Biochemist: The target is a tyrosine specific protein phosphatases domain-containing protein from Piscirickettsiaceae.

Target sequence: MNTQLYFIAAVGNGQLSVMPKPSTENLTTDIEFYHAKGVSKVVSLLLPQEIEKFSLQTEAQTCEQFGIDFTHFPVQDMNVPEPEKLKTLIQQLNEDLQNGAHLAIHCHGGRGRAGTLALCLMIEHGYQAEQAMQLAQAARGDKMPVNELQTEFVINYRKTA

Starting minibinder: SLSPEERAKYEIAEAKMEALQDQSIDLSVNSPLSNLRVSILFAIGAAEIQIMLEPDSPERHKALEEFKEMLREVEEREAAQ

Predicted complex (target, then binder):
């Protein structure tokens, strides 16, 4: 099976997964797989030009066909989210997780930008940063996040009220 | 490329990982401490599968021991509640 979804942690009253971007050729099949695994919301961190490059313009509509909520939050590749915009996103995602959501977060590969957000959400819900990174890296089976900028962002992340 | 024996080993590991992920997703918990327990148990299982694939990795054995210590700490906190 080529569809990839990586459970990372139990968070709030829900679950948190990361994944690479869905495949263009198999978009409906990938999203059907996410639905079968209980994913209730997808967060895409792709830039608008990445969405165009990968022909993923219908991802949100396809998610809606399966009753999966969709949020688009662009983050520059190999980089970190803007802190004020991140604060607003995390407030929304906190409510989703407290309502029992299974969030699936993707960027291109599901380790860098997606890993950074996933770790911030873990810290937001009571994980210590270094433990969150150890747990998430074991769960993903690969380095997460992928560079020092992202790692420092996670280590310095402060829980919102 | 992988030999038939190596490919079979990776297929077993993938099946074990998928089953572990499904089990962890099915566990619904509602406190930070119980969430931490689920996530640590998943990390232990994942590390054991990774060690099955690379038995001589000191890094993976060290990680497994650290997760087991985290689990003991959680169990102590649960017992104190």
């Amino acid at each position: 099976m080529n569809t990839q979804l990586y459970f990372i942690a139990a968070v709030g009253n829900g679950q948190l997964s990361v994944m690479p971007k869905p495949s263009t050729e198999n978009l409906t099949t990938d999203i059907e797989f996410y639905h079968a695994k209980g994913v209730s919301k997808v967060v895409s961190l792709l830039l608008p030009q990445e969405i165009e490059k990968f022909s993923l313009q219908t991802e949100a509509q396809t998610c809606e066909q399966f009753g999966i909520d969709f949020t688009h939050f662009p983050v520059q590749d190999m980089n970190v989210p803007e802190p004020e915009k991140l604060k607003t996103l995390i407030q929304q995602l906190n409510e989703d997780l407290q309502n029992g959501a299974h969030l699936a977060i993707h960027c291109h590969g599901g380790r860098g930008r997606a890993g950074t957000l996933a770790l911030c959400l873990m810290i937001e819900h009571g994980y210590q940063a270094e433990q969150a990174m150890q747990l998430a890296q074991a769960a993903r089976g690969d380095k997460m996040p992928v560079n020092e900028l992202q790692t420092e962002f996670v280590i310095n992340y402060r829980k919102t009220a | 490329s992988l030999s038939p024996e190596e490919r079979a080993k990776y297929e077993i590991a993938e099946a074990k990982m998928e089953a572990l992920q499904d089990q962890s997703i099915d566990l619904s918990v509602n406190s930070p401490l119980s969430n931490l327990r689920v996530s640590i148990l998943f990390a232990i299982g994942a590390a054991e599968i990774q060690i099955m694939l690379e038995p001589d990795s000191p890094e993976r054995h060290k990680a497994l021991e650290e997760f087991k210590e985290m689990l003991r700490e959680v169990e102590e906190r649960e017992a104190a509640q």

Structural biologist: Every structure and every effect on binding here is predicted by computation, not measured.

Biochemist: The first design changes binder aspartate 22 to asparagine and valine 38 to alanine. Asp22, in helix 1, forms a salt bridge with target Lys37, and Val38, in helix 2, rests against target Ala10. What happens to binding?

Structural biologist: Predicted binding increases, so both mutations carry forward. Asn22 hydrogen-bonds to Lys37, while Ala38 only grazes Ala10. Binder Glu18 loses its own bridge to Lys37, and binder Gln21 gains a hydrogen bond to the target's Phe7 backbone. The helices may settle differently, but neither mutation can take sole credit.

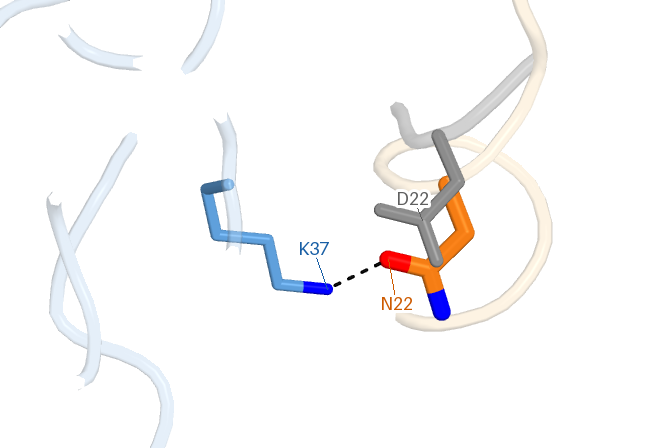
Aspartate 22 to asparagine beside target Lys37, with the old side chain gray, the new one orange and the target blue. Here and below, any dashes link polar atoms that lie close in one sampled model; the text goes by what most predictions agree on, which may be fewer bonds.

Biochemist: Binder Asn22 now bonds to target Lys37, Asp26 has no stable target partner, and Glu66 in helix 3 hydrogen-bonds to target Gln134. What is expected from asparagine 22 to aspartate, aspartate 26 to glycine and glutamate 66 to aspartate?

Structural biologist: Binding is likely comparable to the best design so far, which stands. Both Lys37 salt bridges return and the Gly26 backbone bonds to target Gln15, but the shorter Asp66 scarcely reaches Gln134. Gains and losses may cancel.

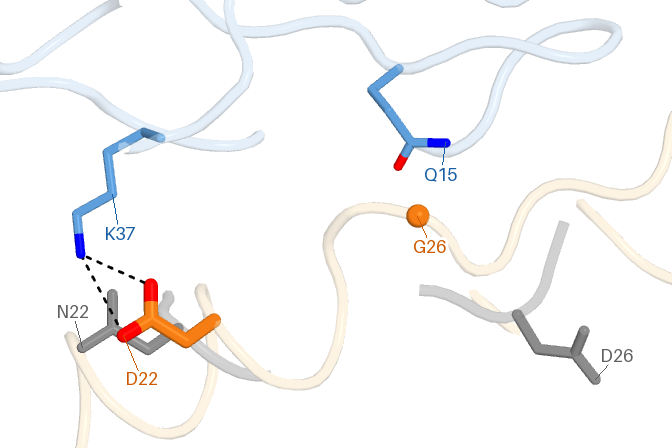
Asparagine 22 to aspartate and aspartate 26 to glycine, with target Gln15 and Lys37.

Biochemist: Binder Gln50, in helix 2, hydrogen-bonds to the target's Ala138 backbone, while Glu76 in helix 3 lies off the interface. Is glutamine 50 to histidine with glutamate 76 to alanine an upgrade?

Structural biologist: No, it's a predicted sideways move and isn't kept. His50 merely brushes target Ala138 and Gly141, suggesting that the lost hydrogen bond is dispensable.

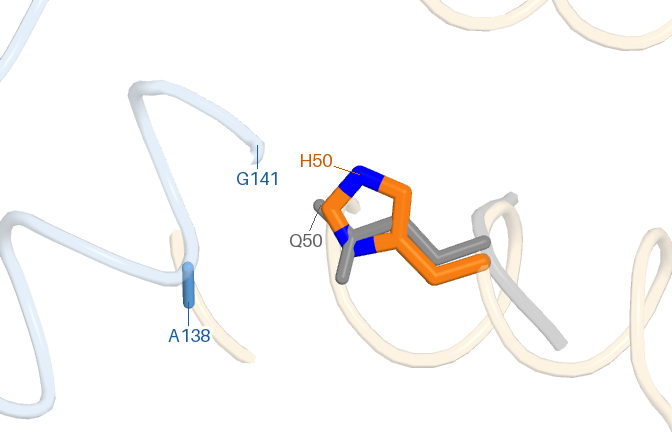
Glutamine 50 to histidine, with target Ala138 and Gly141.

Biochemist: Asn30, in a binder loop, lies against target Asn13. Does asparagine 30 to histidine improve affinity?

Structural biologist: No, computed affinity is steady, so Asn30 stays. Histidine keeps the same contact, and either polar side chain seems to serve. Binder Gln21 loses its bond to target Phe7 without evident cost.

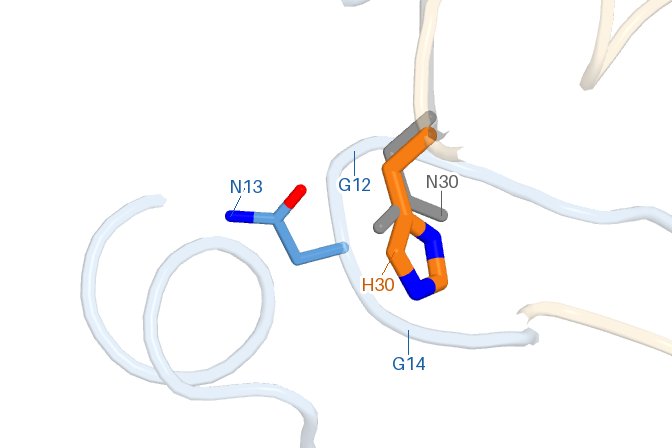
Asparagine 30 to histidine, with target Gly12, Asn13 and Gly14.

Biochemist: Binder Ser39, in helix 2, touches target Ala9 and Tyr127, hydrogen-bonding to that tyrosine and the Ala10 backbone. What would serine 39 to threonine do alongside glutamine 50 to histidine, which replaces target Ala138's bonding partner?

Structural biologist: Probably nothing, the predictions say, and neither is adopted. Threonine's hydroxyl preserves both hydrogen bonds, and the larger side chain reaches target Leu135. His50 again loses the Ala138 bond.

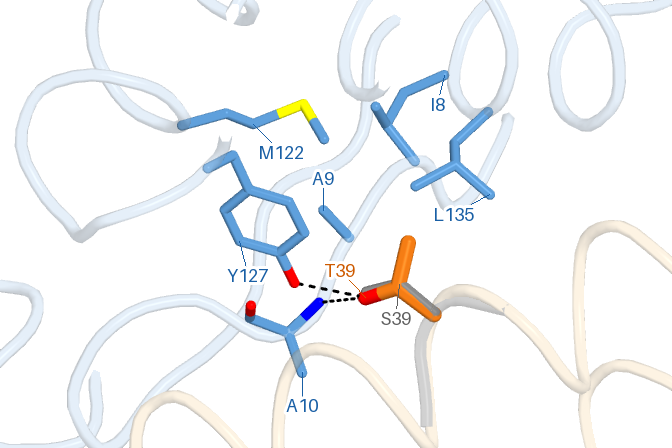
Serine 39 to threonine, with target Ala9, Ala10, Tyr127 and Leu135.

Biochemist: Binder Ile25, in helix 1, leans on target Phe7, and Glu66 bonds to target Gln134. Is binding gained or reduced with isoleucine 25 to phenylalanine and glutamate 66 to aspartate?

Structural biologist: Neither; modelled binding is unchanged, and both are dropped. Phe25 still meets Phe7, and Asp66 keeps the hydrogen bond this time. An aromatic ring apparently adds little to an existing hydrophobic contact.

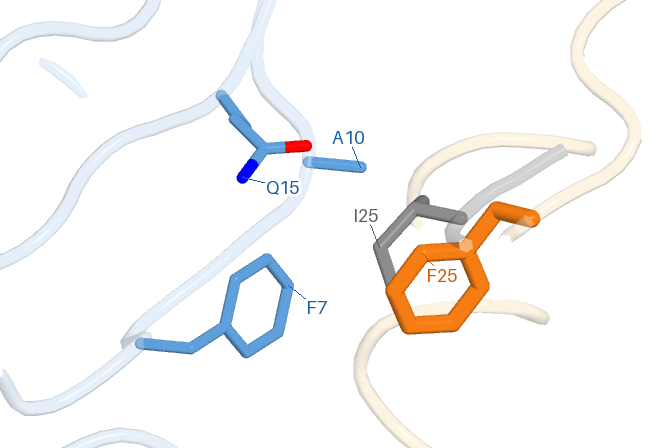
Isoleucine 25 to phenylalanine, with target Phe7, Ala10 and Gln15.

Biochemist: Next come binder aspartate 26 to glycine and, in helix 3, alanine 63 to leucine and phenylalanine 67 to leucine. Of these, only Phe67 consistently touches the target, at Gln134, Leu135 and Ala138. What happens?

Structural biologist: Predicted binding increases, and all three carry forward. Leu63 covers target Gln134, Gln137 and Ala138, Leu67 retains Gln134, and Gly26 finds no partner. Target Lys37 trades its bond with binder Asn22 for the Glu18 salt bridge. Two leucines may fit this target helix better than one bulky ring, though their effects aren't isolated.

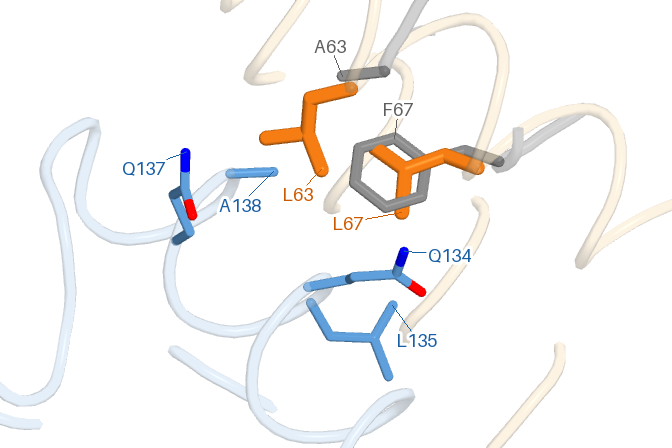
Phenylalanine 67 to leucine and alanine 63 to leucine, with target Gln134, Leu135, Gln137 and Ala138.

Biochemist: What is expected from binder serine 39 to leucine, replacing the residue that hydrogen-bonds to target Ala10 and Tyr127?

Structural biologist: Predicted binding is severely impaired relative to the best design so far, so serine stays. Leucine touches target Ala9, Tyr127 and Leu135 but makes neither bond, and binder Asn35 loses its hold on target Ala10 and Gly12. The site seems to need a small hydroxyl-bearing residue, with greater bulk displacing its neighbours.

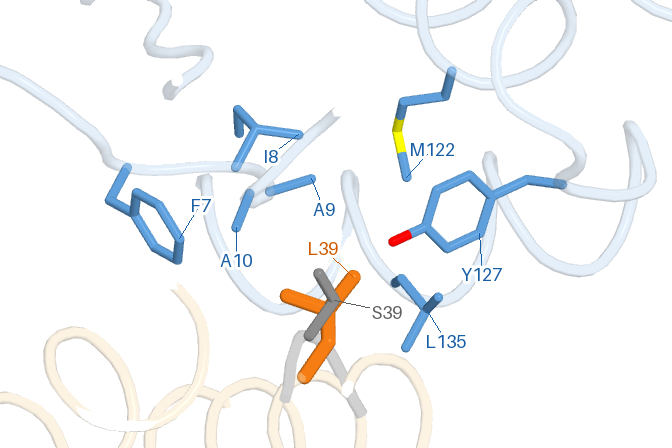
Serine 39 to leucine, with target Ala9, Ala10, Tyr127 and Leu135.

Biochemist: In binder helix 1, Glu18 pairs with target Lys37 and Ser24 skims target Phe7. Is glutamate 18 to aspartate with serine 24 to glycine an upgrade?

Structural biologist: No, it's a predicted downgrade and is discarded. Asp18 keeps the charge but loses the bridge, presumably for lack of reach. Gly24 only grazes target Phe7 and Gln15, and may loosen the helix. Either could be responsible.

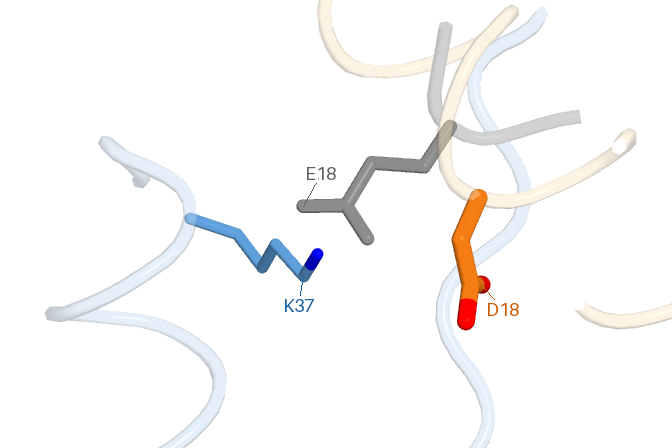
Glutamate 18 to aspartate, with target Lys37.

Biochemist: Binder Glu14, in helix 1, makes no lasting target contact, while Glu66 bonds to target Gln134. Do glutamate 14 to aspartate and glutamate 66 to isoleucine improve affinity?

Structural biologist: No, predicted affinity holds steady, and neither is kept. Asp14 stays unengaged and Ile66 hardly meets Gln134, so that bond looks optional. Binder Ser39 also loses its contacts with target Ala9 and Ala10; the contacts don't explain why this is tolerated.

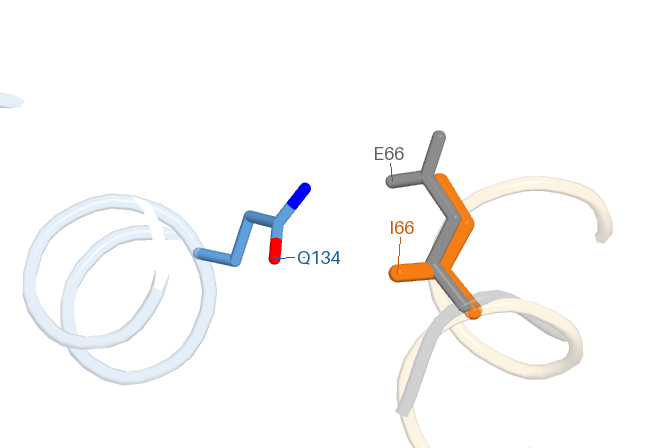
Glutamate 66 to isoleucine, with target Gln134.

Biochemist: Binder Glu18 bridges to target Lys37, Ala46 in helix 2 brushes target Ala138 and Ala139, and Glu59 in helix 3 grazes target Gln137. What would glutamate 18 to glutamine, alanine 46 to aspartate and glutamate 59 to lysine do?

Structural biologist: They are expected to weaken binding greatly, so none is retained. Gln18 hydrogen-bonds to Lys37, Lys59 has no partner, and Asp46 remains beside the alanines. Binder Ser39, Ile40 and Phe42 lose packing against target Tyr127, Leu135 and Ala139, respectively. A charge beside nonpolar surface may unseat helix 2, but the other mutations could contribute.

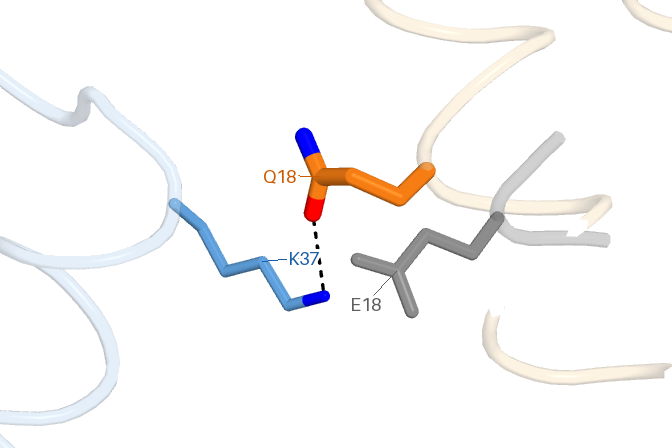
Glutamate 18 to glutamine, with target Lys37.

Biochemist: Binder Ile40, in helix 2, sits against target Leu135. Is binding gained or reduced with isoleucine 40 to threonine?

Structural biologist: Gained, in the prediction, and the mutation carries forward. Thr40 touches Leu135 only lightly, while binder Leu67 now settles against it. The smaller side chain may let helix 3 fit more closely.

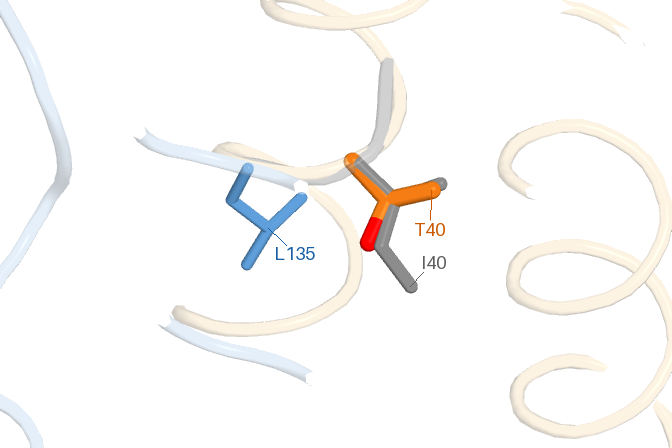
Isoleucine 40 to threonine, with target Leu135.

Biochemist: Lys9 and Asn22, in binder helix 1, currently lack target partners, and Ser39 bonds to target Ala10 and Tyr127. What happens with lysine 9 to arginine, asparagine 22 to aspartate and serine 39 to threonine?

Structural biologist: Computed binding decreases, so all are dropped. Arg9 stays unengaged, Thr39 keeps both bonds, and Asp22 takes over target Lys37 from binder Glu18. Binder Ile25 leaves target Phe7. A shift of helix 1 might explain the loss, but no single cause is established.

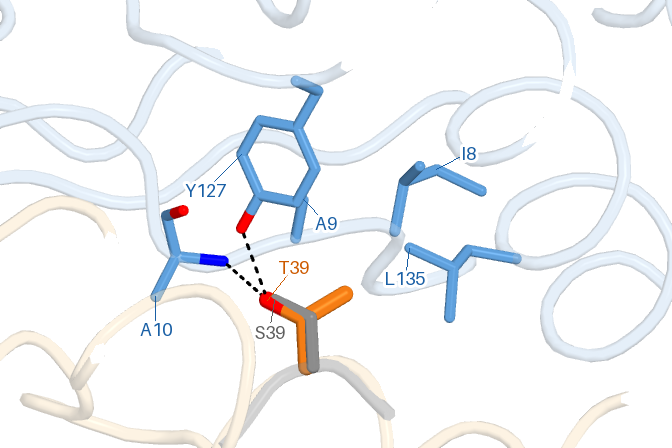
Serine 39 to threonine, with target Ala9, Ala10, Tyr127 and Leu135.

Biochemist: Binder Ala13, in helix 1, lies outside the interface. What is expected from alanine 13 to glycine?

Structural biologist: Binding is predicted to be impaired, so alanine stays. Gly13 makes no contact either, yet binder Ile25 again loses target Phe7. Glycine's flexibility may destabilize the helix that presents it.

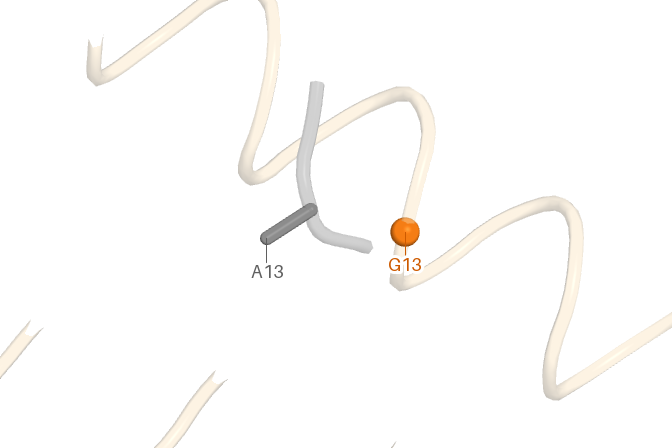
Alanine 13 to glycine, with the old binder overlaid on the new pose and no target residue near enough to draw.

Biochemist: Binder Asn22 and Ala38 have no regular target contacts now, while Ser39 holds target Ala10 and Tyr127. Is combining asparagine 22 to aspartate, alanine 38 to isoleucine and serine 39 to threonine an upgrade?

Structural biologist: No, it's modelled as a sideways move and isn't adopted. Asp22 bridges to target Lys37, Ile38 meets Ala10, and Thr39 keeps its bonds, while binder Leu67 loses target Gln134. Added contacts need not improve a design.

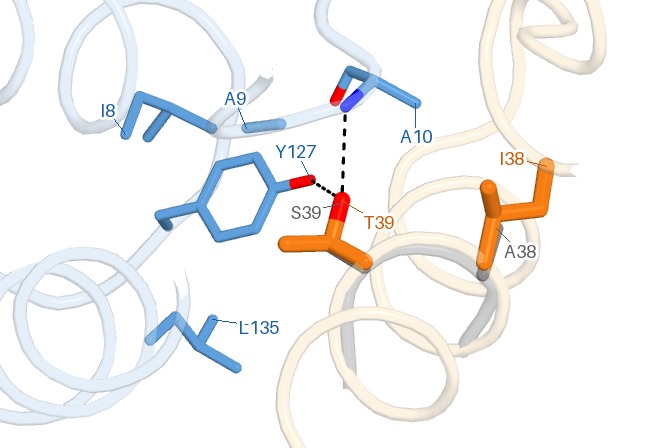
Serine 39 to threonine and alanine 38 to isoleucine, with target Ala9, Ala10, Tyr127 and Leu135.

Biochemist: Binder Ser39 has those same partners, Gln50 bonds to target Ala138, and Glu69 in helix 3 has none. Do serine 39 to threonine, glutamine 50 to histidine and glutamate 69 to glutamine improve affinity?

Structural biologist: No, expected affinity is steady, and none is kept. Thr39 preserves its bonds, His50 bonds to the target backbone at Ala138 and Gly141, and Gln69 stays free. These polar replacements seem roughly equivalent.

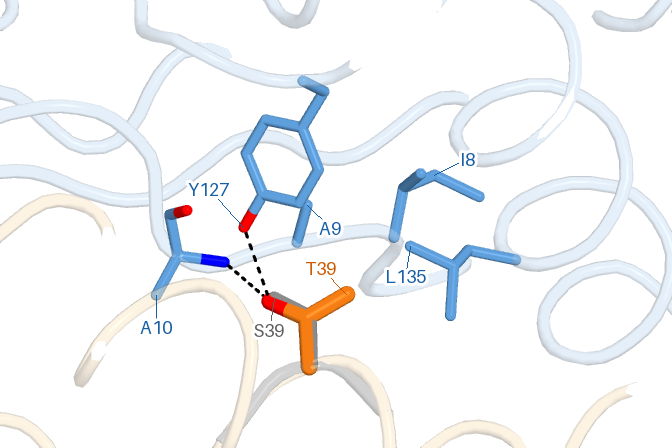
Serine 39 to threonine, with target Ala9, Ala10, Tyr127 and Leu135.

Biochemist: Which design is best overall?

Structural biologist: The one carrying Asn22, Gly26, Ala38, Thr40, Leu63 and Leu67. Its predicted binding is far better than the starting design's, and its interface is modelled with confidence.

Final sequence: SLSPEERAKYEIAEAKMEALQNQSIGLSVNSPLSNLRASTLFAIGAAEIQIMLEPDSPERHKLLEELKEMLREVEEREAAQ

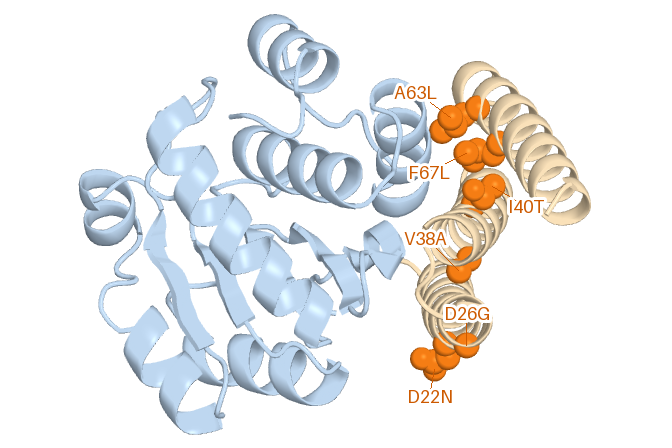
The final complex, with the target pale blue, the binder pale orange and side chains that differ from the start as orange spheres.

Biochemist: What does this target want from a binder?

Structural biologist: The predictions favor a small hydroxyl at binder position 39, serine or threonine, facing target Ala10 and Tyr127, with binder Asn35 bonding to the target backbone nearby. Hydrophobic side chains surround it: binder Ile25 and Phe42 on target Phe7, and binder Ala43, Leu63, Leu67 and Met70 along the target helix from Gln131 to Ala138. At binder position 40, threonine is preferred to isoleucine. Binder Glu18 has the reach for target Lys37, although extra salt bridges bring no dependable gain, and binder positions 30, 50 and 66 tolerate change.

They disfavor a bulky hydrophobe at binder position 39 and glycine at 13, even though it lies off the interface. Less certainly, because these mutations come in combinations, they also disfavor aspartate at 18 or 46 and glycine at 24.